# An antibody Fv against SsgB, change by change

The starting design is an antibody Fv, a pair of heavy-chain and light-chain variable domains, set against the sporulation-specific cell division protein SsgB from Streptomycetaceae. All structures and binding effects described here come from computation, and none has been measured in the laboratory.

Target sequence: MPGRHPMHDQGPAGGADSTALPLEAQLFVGEGQFIDLPVRFAYRREAPFAVLLEFPGPNEGAGAWEFSRDLLWEGLHEPAGLGDVRIWPPCHCRGRRQLRIMLVGNEGTALLDLPAKPLRDWLRDRSFALVPRGTESGLIDWDAELGRLVGDR

Starting design: VH: QVQLVQSGPEVKKPGASVKVSCKASGYTFTDYTISWVRQAPGQGLEWLGWINPNSGETNYAQKFQGRVTMTTDTSTSTASMELRSLRSDDTAVYYCARQWQVIIGEDLPTDDGPLDPWGQGTLVTVSS VL: DIQMTQSPVSLSASVGDRVTITCRASQSIDIFVNWYQQKPGRAPKLLIYYNSNLQTGGPSRFSGRGSETEFSLTISSLQPEDFATYYCQQVYSSPTTFGQGTKLEIK

Backbone model:
């Protein structure tokens, strides 16, 4: 059975399958105002191409937003985004040192400003250490995926 | 299909009032704020205010404060705008439009979003 | 109130041209500008929201750029259906305000 985590990890590797980062975001609420909002980024070996953005506490009903890890990494350096998640890097020209994420729902949005450095460090030091960029497909059971796509059997 | 369908054209004399209605369909009416915008012939767009159908809260542009009343009837999914003490320079097409909402932060005001879709418009002509 | 000033007021262009319409805010509004397209006799239609985000189903030849006080709408290769009046709108603070419009006409 192929493992989704390092078989020889010797540390307190109870977290070897996942990693998470709580952050304080700022949500735009109109009238030129932002409010503080706790969020949580999560990454799991079982879904190696994706990160989760979660809203703990009273905003738990907003759900979890799953999107590309590569999109998040690209968004830390240049504007990036497809469909429901759009990301802009910090911009000194606007005086904004934060990463900006827009979540696009059915005729509604959420605009979040987040600390860029902790998020970049978490991706580089925790998420990429768990599954390096470019190795994600090695964790996919391609026989099962190809069987589903081609319909043989 | 999300749709806003407005009442027909009105002709009024100065000093009268007009009530324009806007019936929504294809979405949950109470989830979205309705804005009203007008356009005088050959002119640009001017915002009159909004109403939140869930709370009944309104916000009127200062220019129309005291002359405009916005209401909703959730049983018919209908927003209405009444403009009183009409003047000839109130001649315009009046639009209702649905405002996007903030999708996080339950119970936060949803004041300032894009407008989509718009009703077809209602021409109100004020002439003596 | 935040004033939105569009330029040019009108513009003549040919099919296939690249055109740019600009909008200046009287104070910083971050990215909180929308663009609407209005054809004669029709309601405005949302084209771009929050500076750079193309509305679902909108043609990819439309793009928005800018920040703070200076914003632009660009059509990369003008098509016959693009001849219309375009409005910017700030949604940073109440009251929301529109630019005076830019009429794009066929040459």
């Amino acid at each position: 059975m192929p493992g989704r985590h390092p078989m020889h990890d010797q540390g307190p590797a109870g977290g070897a399958d996942s990693t998470a980062l709580p952050l304080e975001a700022q949500l735009f609420v109109g009238e030129g105002q932002f409010i503080d909002l706790p969020v949580r980024f999560a990454y799991r070996r079982e879904a190696p191409f994706a990160v989760l953005l979660e809203f703990p506490g009273p905003n738990e009903g907003a759900g979890a937003w799953e999107f590309s890890r590569d999109l998040l990494w690209e968004g830390l350096h240049e504007p990036a985004g497809l469909g429901d998640v759009r990301i802009w890097p910090p911009c000194h020209c606007r005086g904004r040192r934060q990463l900006r994420i827009m979540l696009v729902g059915n005729e509604g949005t959420a605009l979040l400003d987040l600390p860029a450095k902790p998020l970049r460090d978490w991706l580089r030091d925790r998420s990429f250490a768990l599954v390096p960029r470019g190795t994600e497909s090695g964790l996919i059971d391609w026989d099962a995926e190809l069987g589903r796509l081609v319909g043989d059997r | 299909q999300v749709q806003l369908v407005q009442s027909g054209p009105e002709v009024k004399k100065p000093g009268a009032s007009v009530k324009v209605s806007c019936k929504a369909s294809g979405y949950t009416f109470t989830d979205y704020t309705i804005s009203w915008v007008r356009q005088a012939p050959g002119q640009g767009l001017e915002w009159l205010g909004w109403i939140n159908p869930n709370s009944g809260e309104t916000n009127y542009a200062q220019k129309f404060q005291g002359r405009v009343t916005m209401t909703t009837d959730t049983s018919t999914s209908t927003a209405s705008m009444e403009l009183r003490s009409l003047r000839s320079d109130d001649t315009a097409v009046y639009y209702c439009a649905r405002q996007w909402q903030v999708i996080i932060g339950e119970d936060l005001p949803t004041d300032d979003g894009p407008l989509d879709p718009w009703g077809q418009g209602t021409l109100v002509t004020v002439s003596s | 109130d935040i004033q939105m000033t569009q330029s040019p007021v009108s513009l003549s262009a040919s099919v296939g041209d690249r055109v740019t319409i600009t909008c200046r805010a009287s104070q910083s509004i971050d990215i909180f500008v929308n663009w609407y397209q209005q054809k004669p006799g029709r309601a405005p239609k949302l084209l771009i929201y929050y500076n750079s985000n193309l509305q679902t189903g909108g043609p990819s030849r439309f793009s928005g750029r800018g920040s703070e006080t200076e914003f632009s709408l660009t059509i990369s290769s003008l098509q016959p259906e693009d001849f219309a009046t375009y409005y910017c709108q700030q949604v940073y603070s109440s009251p929301t305000t529109f630019g005076q419009g830019t009429k794009l006409e066929i040459k």

Residues are numbered sequentially along each chain, not by an antibody convention. The heavy-chain CDR-H3 loop lies along the target strand bearing Thr109 and reaches a hydrophobic patch around the target's Leu27, Phe55 and Trp65. The light chain covers the target's Phe28, Arg86 and Met102 and the loop at Glu31. Each variant is compared with the parent sequence, the best design up to that point.

## Heavy-chain Trp100 to Glu and light-chain Ser93 to Leu

Trp100, in CDR-H3, rests on the target's Glu107, Gly108 and Thr109, while Ser93, in CDR-L3, touches the target's Glu31. With both changes, predicted affinity decreases sharply, and the complex has no reliable placement. Trading a broad ring for an acid beside Glu107 is a plausible cause, but the two effects cannot be separated.

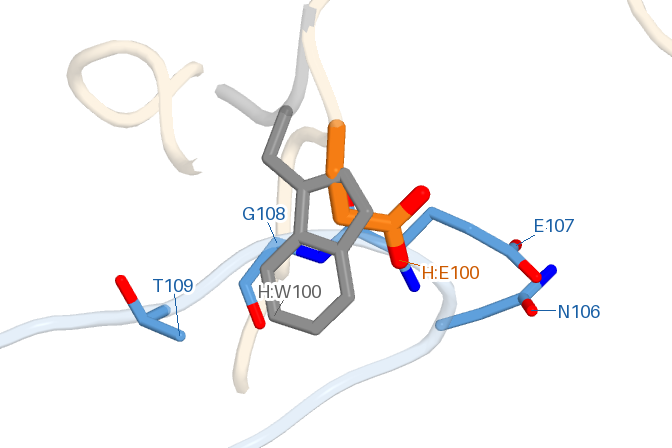
Heavy-chain Trp100 to Glu, overlaid on the parent pose by target Asn106 to Thr109, with the old side chain gray, the new one orange and the target blue. Dashes in these pictures mark polar contacts in a single prediction; a bond that most other predictions lack is treated as absent in the text.

## Light-chain Tyr49 to Arg

Tyr49, a framework residue, hydrogen-bonds to the target's Arg86. Arginine here is predicted to weaken binding greatly, leaving the orientation of the Fv uncertain. The change removes an aromatic partner for Arg86 and probably brings like charges together.

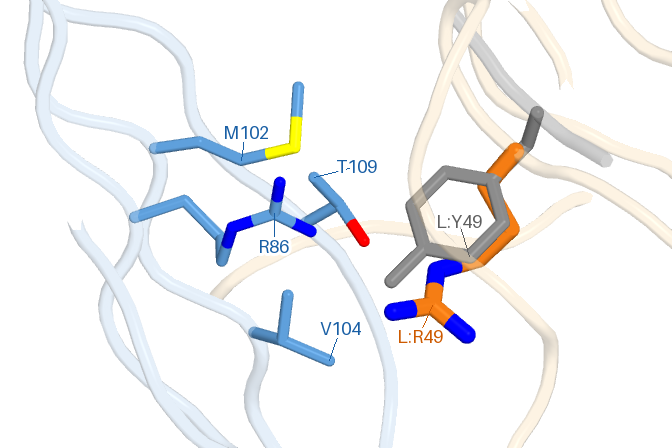
Light-chain Tyr49 to Arg, with target Arg86, Met102, Val104 and Thr109.

## Light-chain Asn53 to His

Asn53, in CDR-L2, hydrogen-bonds to the target's Arg86 and sits against its Trp88 and Met102. The predicted effect is negative, and no dependable binding mode emerges. An imidazole ring may be unable to reproduce the small amide's geometry.

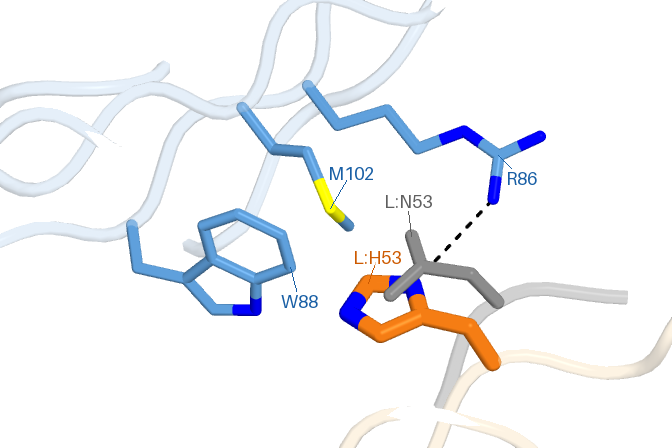
Light-chain Asn53 to His, near target Arg86, Trp88 and Met102.

## Light-chain Asn53 to Tyr

The same asparagine, nestled among the target's Arg86, Trp88 and Met102, now becomes tyrosine. Predicted affinity decreases steeply, again without a settled arrangement. That the larger ring fares worse than histidine suggests limited room.

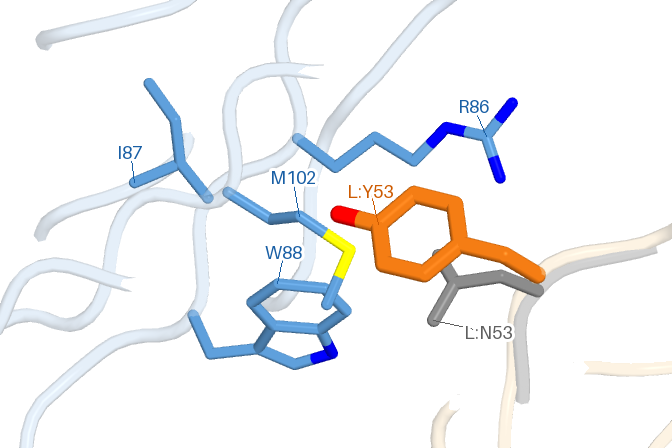
Light-chain Asn53 to Tyr, overlaid on the parent pose by target Arg86, Ile87, Trp88 and Met102.

## Light-chain Ser52 to Asp

Ser52, also in CDR-L2, only grazes the target's Trp88. Aspartate is predicted to weaken binding, and the docking becomes doubtful. So marginal a contact explains little, though a carboxylate held close to the backbone may fit this turn poorly.

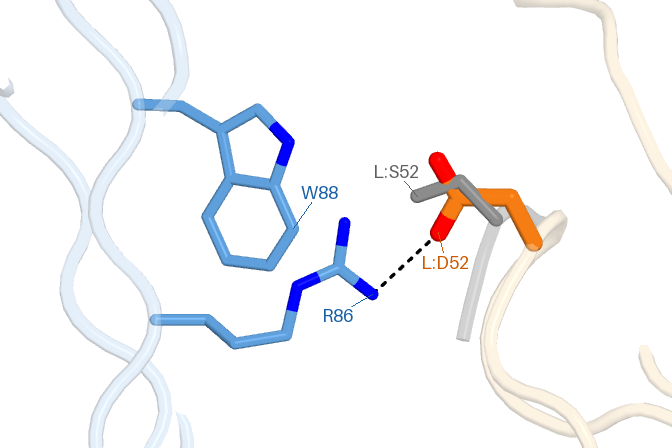
Light-chain Ser52 to Asp, beside target Arg86 and Trp88.

## Heavy-chain Arg98 to Lys and light-chain Tyr49 to Leu

Arg98, at the base of CDR-H3, forms a salt bridge with the target's Glu107, and Tyr49 bonds to the target's Arg86. The predicted effect is strongly negative, with no trustworthy geometry. Lysine keeps the charge, whereas leucine lacks both ring and hydroxyl, so suspicion falls on position 49, although this pair cannot prove it.

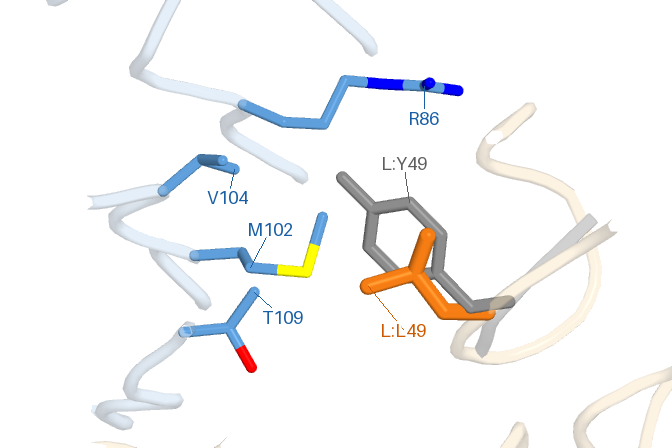
Light-chain Tyr49 to Leu, with target Arg86, Met102, Val104 and Thr109.

## Light-chain Tyr50 to Ser

Tyr50, in CDR-L2, lies against the target's Met102 and Thr109. With serine, predicted affinity decreases greatly and the Fv finds no clear seat. The short side chain probably leaves bare a surface that the ring covered.

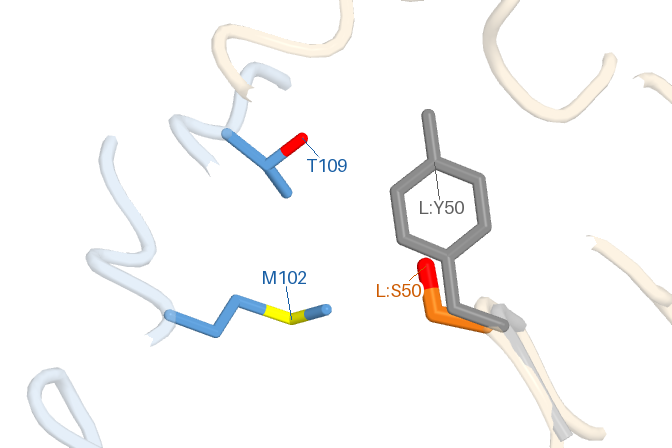
Light-chain Tyr50 to Ser, overlaid on the parent pose by target Met102 and Thr109.

## Heavy-chain Gly105 to Arg and light-chain Tyr92 to Phe

The backbone of Gly105, in CDR-H3, hydrogen-bonds to the target's Asn59. Tyr92, in CDR-L3, touches the target's Phe28 and Gly32 and pairs with the backbone of Glu31 and Gly32. Together the changes are predicted to weaken binding severely, and the placement is unresolved. Phenylalanine could keep those backbone bonds, so crowding or strain from replacing glycine seems likelier, but neither change is tested alone.

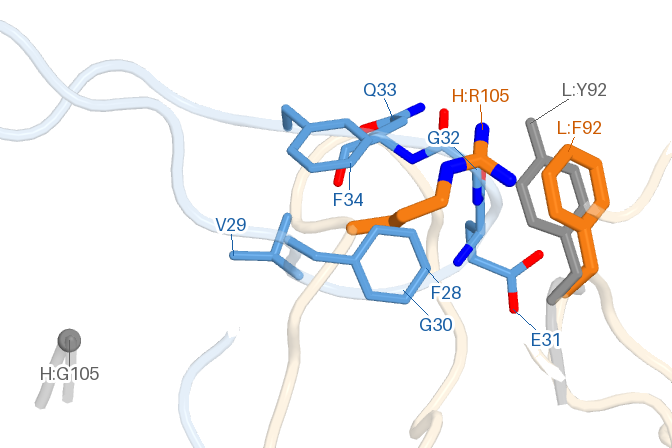
Light-chain Tyr92 to Phe and heavy-chain Gly105 to Arg, overlaid on the parent pose with target Phe28 to Phe34.

## Heavy-chain Gln101 to Lys

Gln101, in CDR-H3, pairs backbone to backbone with the target's Thr109. Predicted affinity increases, and this variant becomes the parent sequence. Lysine keeps the backbone bond, while light-chain Asn53 loses touch with the target's Trp88. No new contact explains the gain, though a positive charge near the target's Glu107 may help.

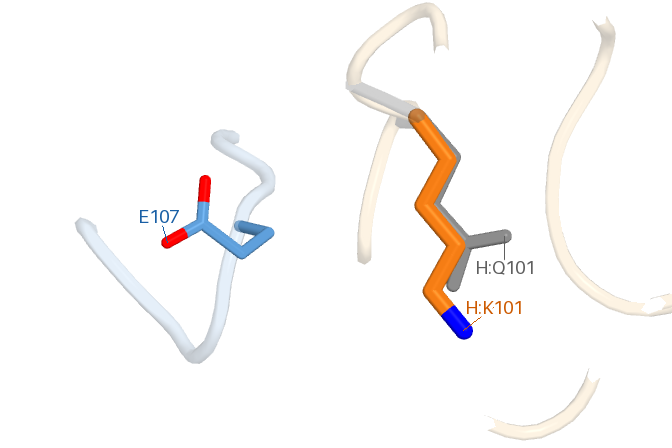
Heavy-chain Gln101 to Lys, near target Glu107.

## Heavy-chain Asp112 to Asn and light-chain Phe32 to Glu

Asp112, in CDR-H3, sits near the like-charged Glu31 of the target. Phe32, in CDR-L1, meets the target's Phe28 and Leu111. The predicted effect is heavily negative, and the complex loses its definition. Any relief from neutralizing the aspartate is probably outweighed by placing a charge against hydrophobic residues, though neither effect is isolated.

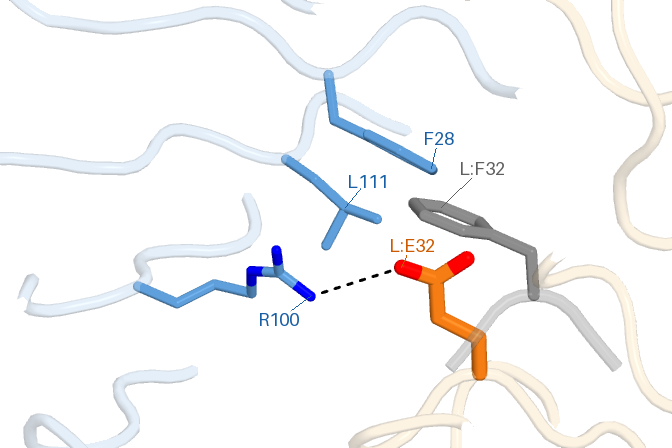
Light-chain Phe32 to Glu, with target Phe28, Arg100 and Leu111.

## Light-chain Tyr50 to Asp

Aspartate replaces the ring that covers the target's Met102 and Thr109. This is predicted to weaken binding substantially, with no reliable fit. Serine and aspartate are both small and polar, so lost aromatic bulk is the simplest shared explanation.

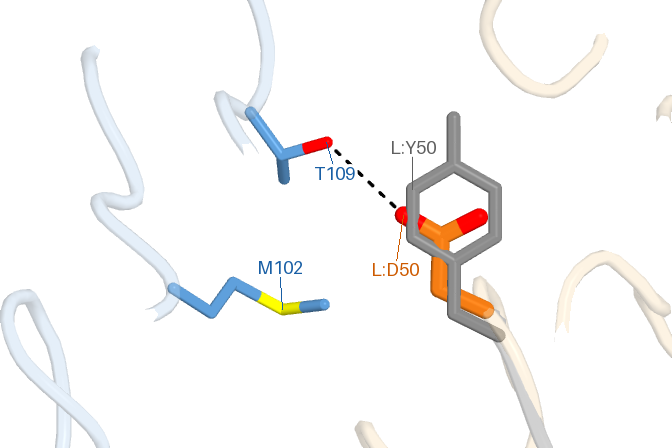
Light-chain Tyr50 to Asp, facing target Met102 and Thr109.

## Heavy-chain Arg98 to Gln

Arg98 leans on the target's Glu107 and makes a salt bridge with it. The predicted effect of glutamine is positive, and the change joins Lys101 in the parent sequence. Gln98 merely brushes Glu107, so the contacts do not account for the result. Perhaps, with heavy-chain Lys101 present, a second positive charge here is unnecessary.

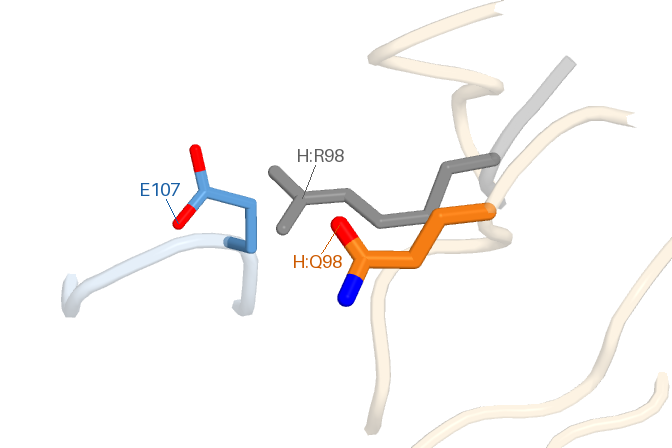
Heavy-chain Arg98 to Gln, beside target Glu107.

## Heavy-chain Leu108 to Ala

Leu108, in CDR-H3, touches the target's Ile35. Predicted affinity is essentially unchanged, and the parent keeps leucine. Alanine makes no lasting contact, while light-chain Glu68 comes against the target's Arg94. The leucine's contact appears to contribute little.

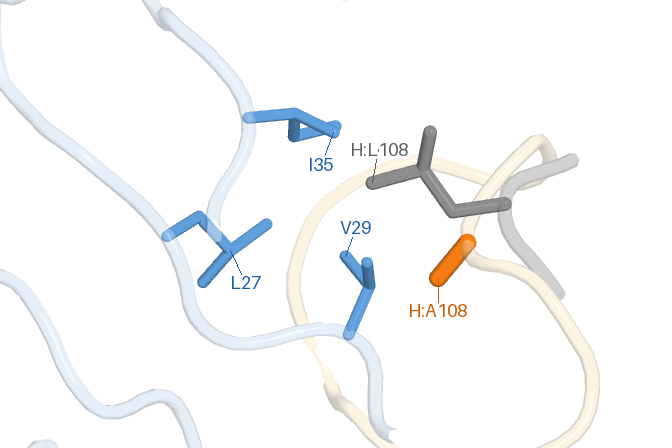
Heavy-chain Leu108 to Ala, with target Leu27, Val29 and Ile35.

## Heavy-chain Tyr32 to His and light-chain Ser93 to Lys

Tyr32, in CDR-H1, rests on the target's Glu107 and hydrogen-bonds to the backbone of its Asn106. Ser93 touches the target's Glu31. The pair is predicted to strengthen binding, and both changes enter the parent sequence.

His32 stays against Glu107 without the bond to Asn106, and Lys93 stays against Glu31. Heavy-chain Lys101 now forms a salt bridge with Glu107, which leaves heavy-chain Trp100 and lies nearer heavy-chain Asp31. Heavy-chain Asp111 and Asp116 are no longer close to the target's Glu31 and Glu107, respectively. Better charge matching may underlie the gain, but neither change can take the credit alone.

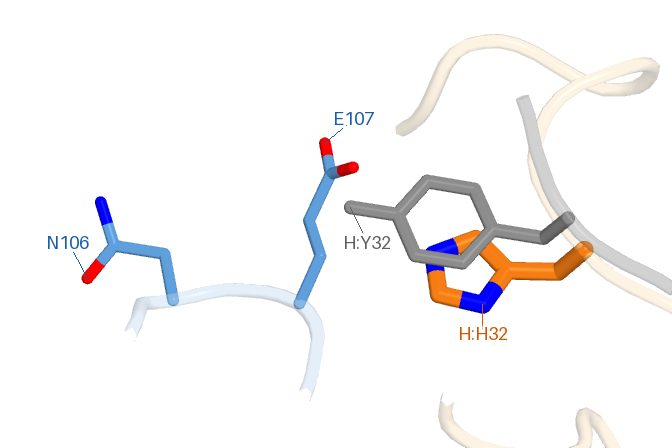
Heavy-chain Tyr32 to His, with target Asn106 and Glu107.

## Heavy-chain Val102 to Gln

Val102, in CDR-H3, sits on the target's Leu27. The predicted effect is about neutral, so valine stays. Glutamine retains that contact, reaches the target's Ala110 and hydrogen-bonds to the backbone of its Phe28. Heavy-chain His32 also gains a bond to the target's Glu107, and light-chain Glu68 a salt bridge to its Arg94. The cost of stripping water from polar groups may cancel these additions.

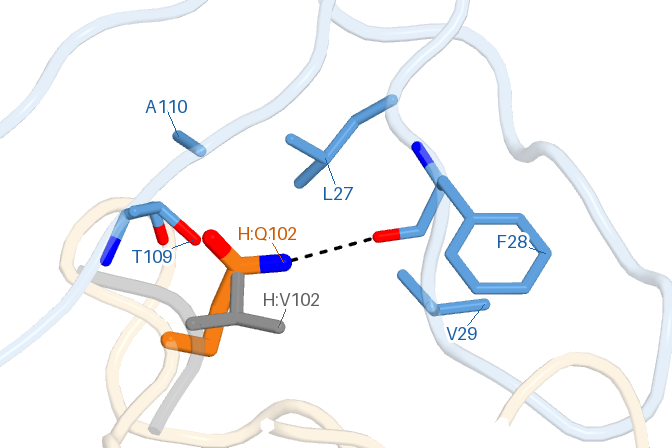
Heavy-chain Val102 to Gln, among target Leu27, Phe28, Val29, Thr109 and Ala110.

## Light-chain Ser52 to Glu

Ser52 makes only glancing contact with the target's Trp88. Glutamate leaves predicted affinity much as it was and is not carried forward. It lies against Trp88 and hydrogen-bonds to it, while light-chain Tyr49 loses a contact with the target's Met102. Greater reach may explain why it is tolerated where aspartate was not, although the parent also differs.

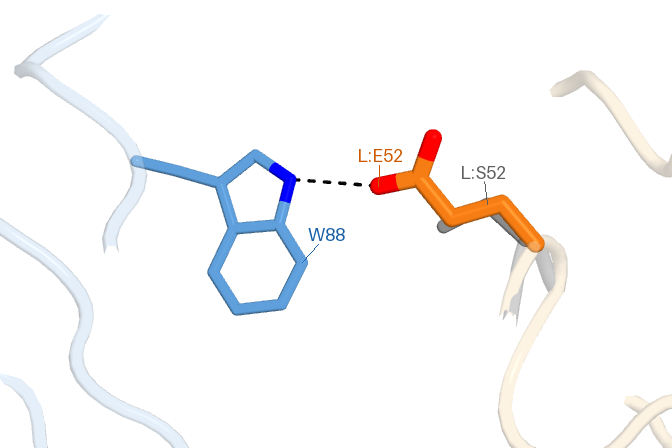
Light-chain Ser52 to Glu, beside target Trp88.

## Heavy-chain Trp100 to Gln

In the current parent, Trp100 covers the target's Gly108 and Thr109. Predicted affinity decreases sharply, and tryptophan is retained. Glutamine holds no steady contact. Heavy-chain Lys101 loses its salt bridge, heavy-chain Val102 shifts from the target's Leu27 to Ala110, and light-chain Tyr49 leaves the target's Met102. The indole probably braces the surrounding interface, which also fits the earlier variant carrying glutamate here.

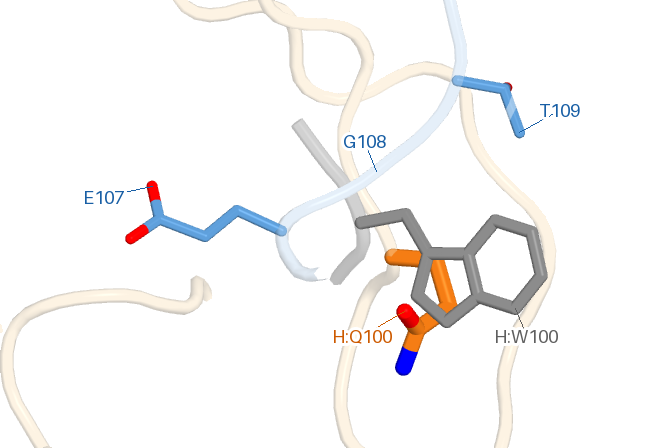
Heavy-chain Trp100 to Gln, with target Glu107, Gly108 and Thr109.

## The resulting design

The best design carries heavy-chain Tyr32 to His, Arg98 to Gln and Gln101 to Lys, with light-chain Ser93 to Lys. It is predicted to bind far more strongly than the start, through a confidently modelled interface.

Final design: VH: QVQLVQSGPEVKKPGASVKVSCKASGYTFTDHTISWVRQAPGQGLEWLGWINPNSGETNYAQKFQGRVTMTTDTSTSTASMELRSLRSDDTAVYYCAQQWKVIIGEDLPTDDGPLDPWGQGTLVTVSS VL: DIQMTQSPVSLSASVGDRVTITCRASQSIDIFVNWYQQKPGRAPKLLIYYNSNLQTGGPSRFSGRGSETEFSLTISSLQPEDFATYYCQQVYKSPTTFGQGTKLEIK

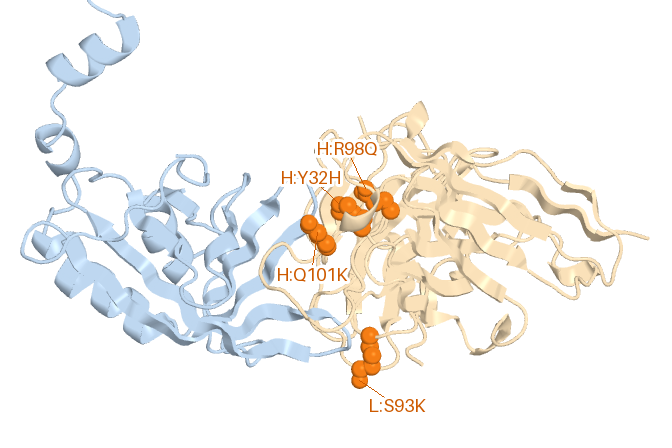
The final complex, with the target pale blue, the binder pale orange and the changed side chains as orange spheres.

## What SsgB wants from a binder

The predictions favor a CDR-H3 that pairs with the target's backbone at Thr109, with a large aromatic at heavy-chain 100 over Gly108 and Thr109. Heavy-chain Ile103 and Ile104, never varied, supply hydrophobic contact around the target's Trp65, Phe55 and Ala110. Near the target's Glu107, the preference is lysine at heavy-chain 101 with neutral glutamine at 98. Heavy-chain His32 and light-chain Lys93, each beside a target glutamate, are supported only as a pair.

On the light chain, the predictions favor tyrosine at 49 and 50, although Tyr50 shows no steady contact in the final model, and a compact amide at 53 toward the target's Arg86. Light-chain Phe32 and Tyr92, against the target's Phe28, and heavy-chain Gly105 seem worth keeping, on evidence from paired changes only.

The changes to avoid are small or charged replacements for these aromatics, rings at light-chain 53 and aspartate at light-chain 52. Heavy-chain 102 and 108 appear more tolerant, and extra hydrogen bonds at heavy-chain 102 or light-chain 52 bring no predicted gain in affinity.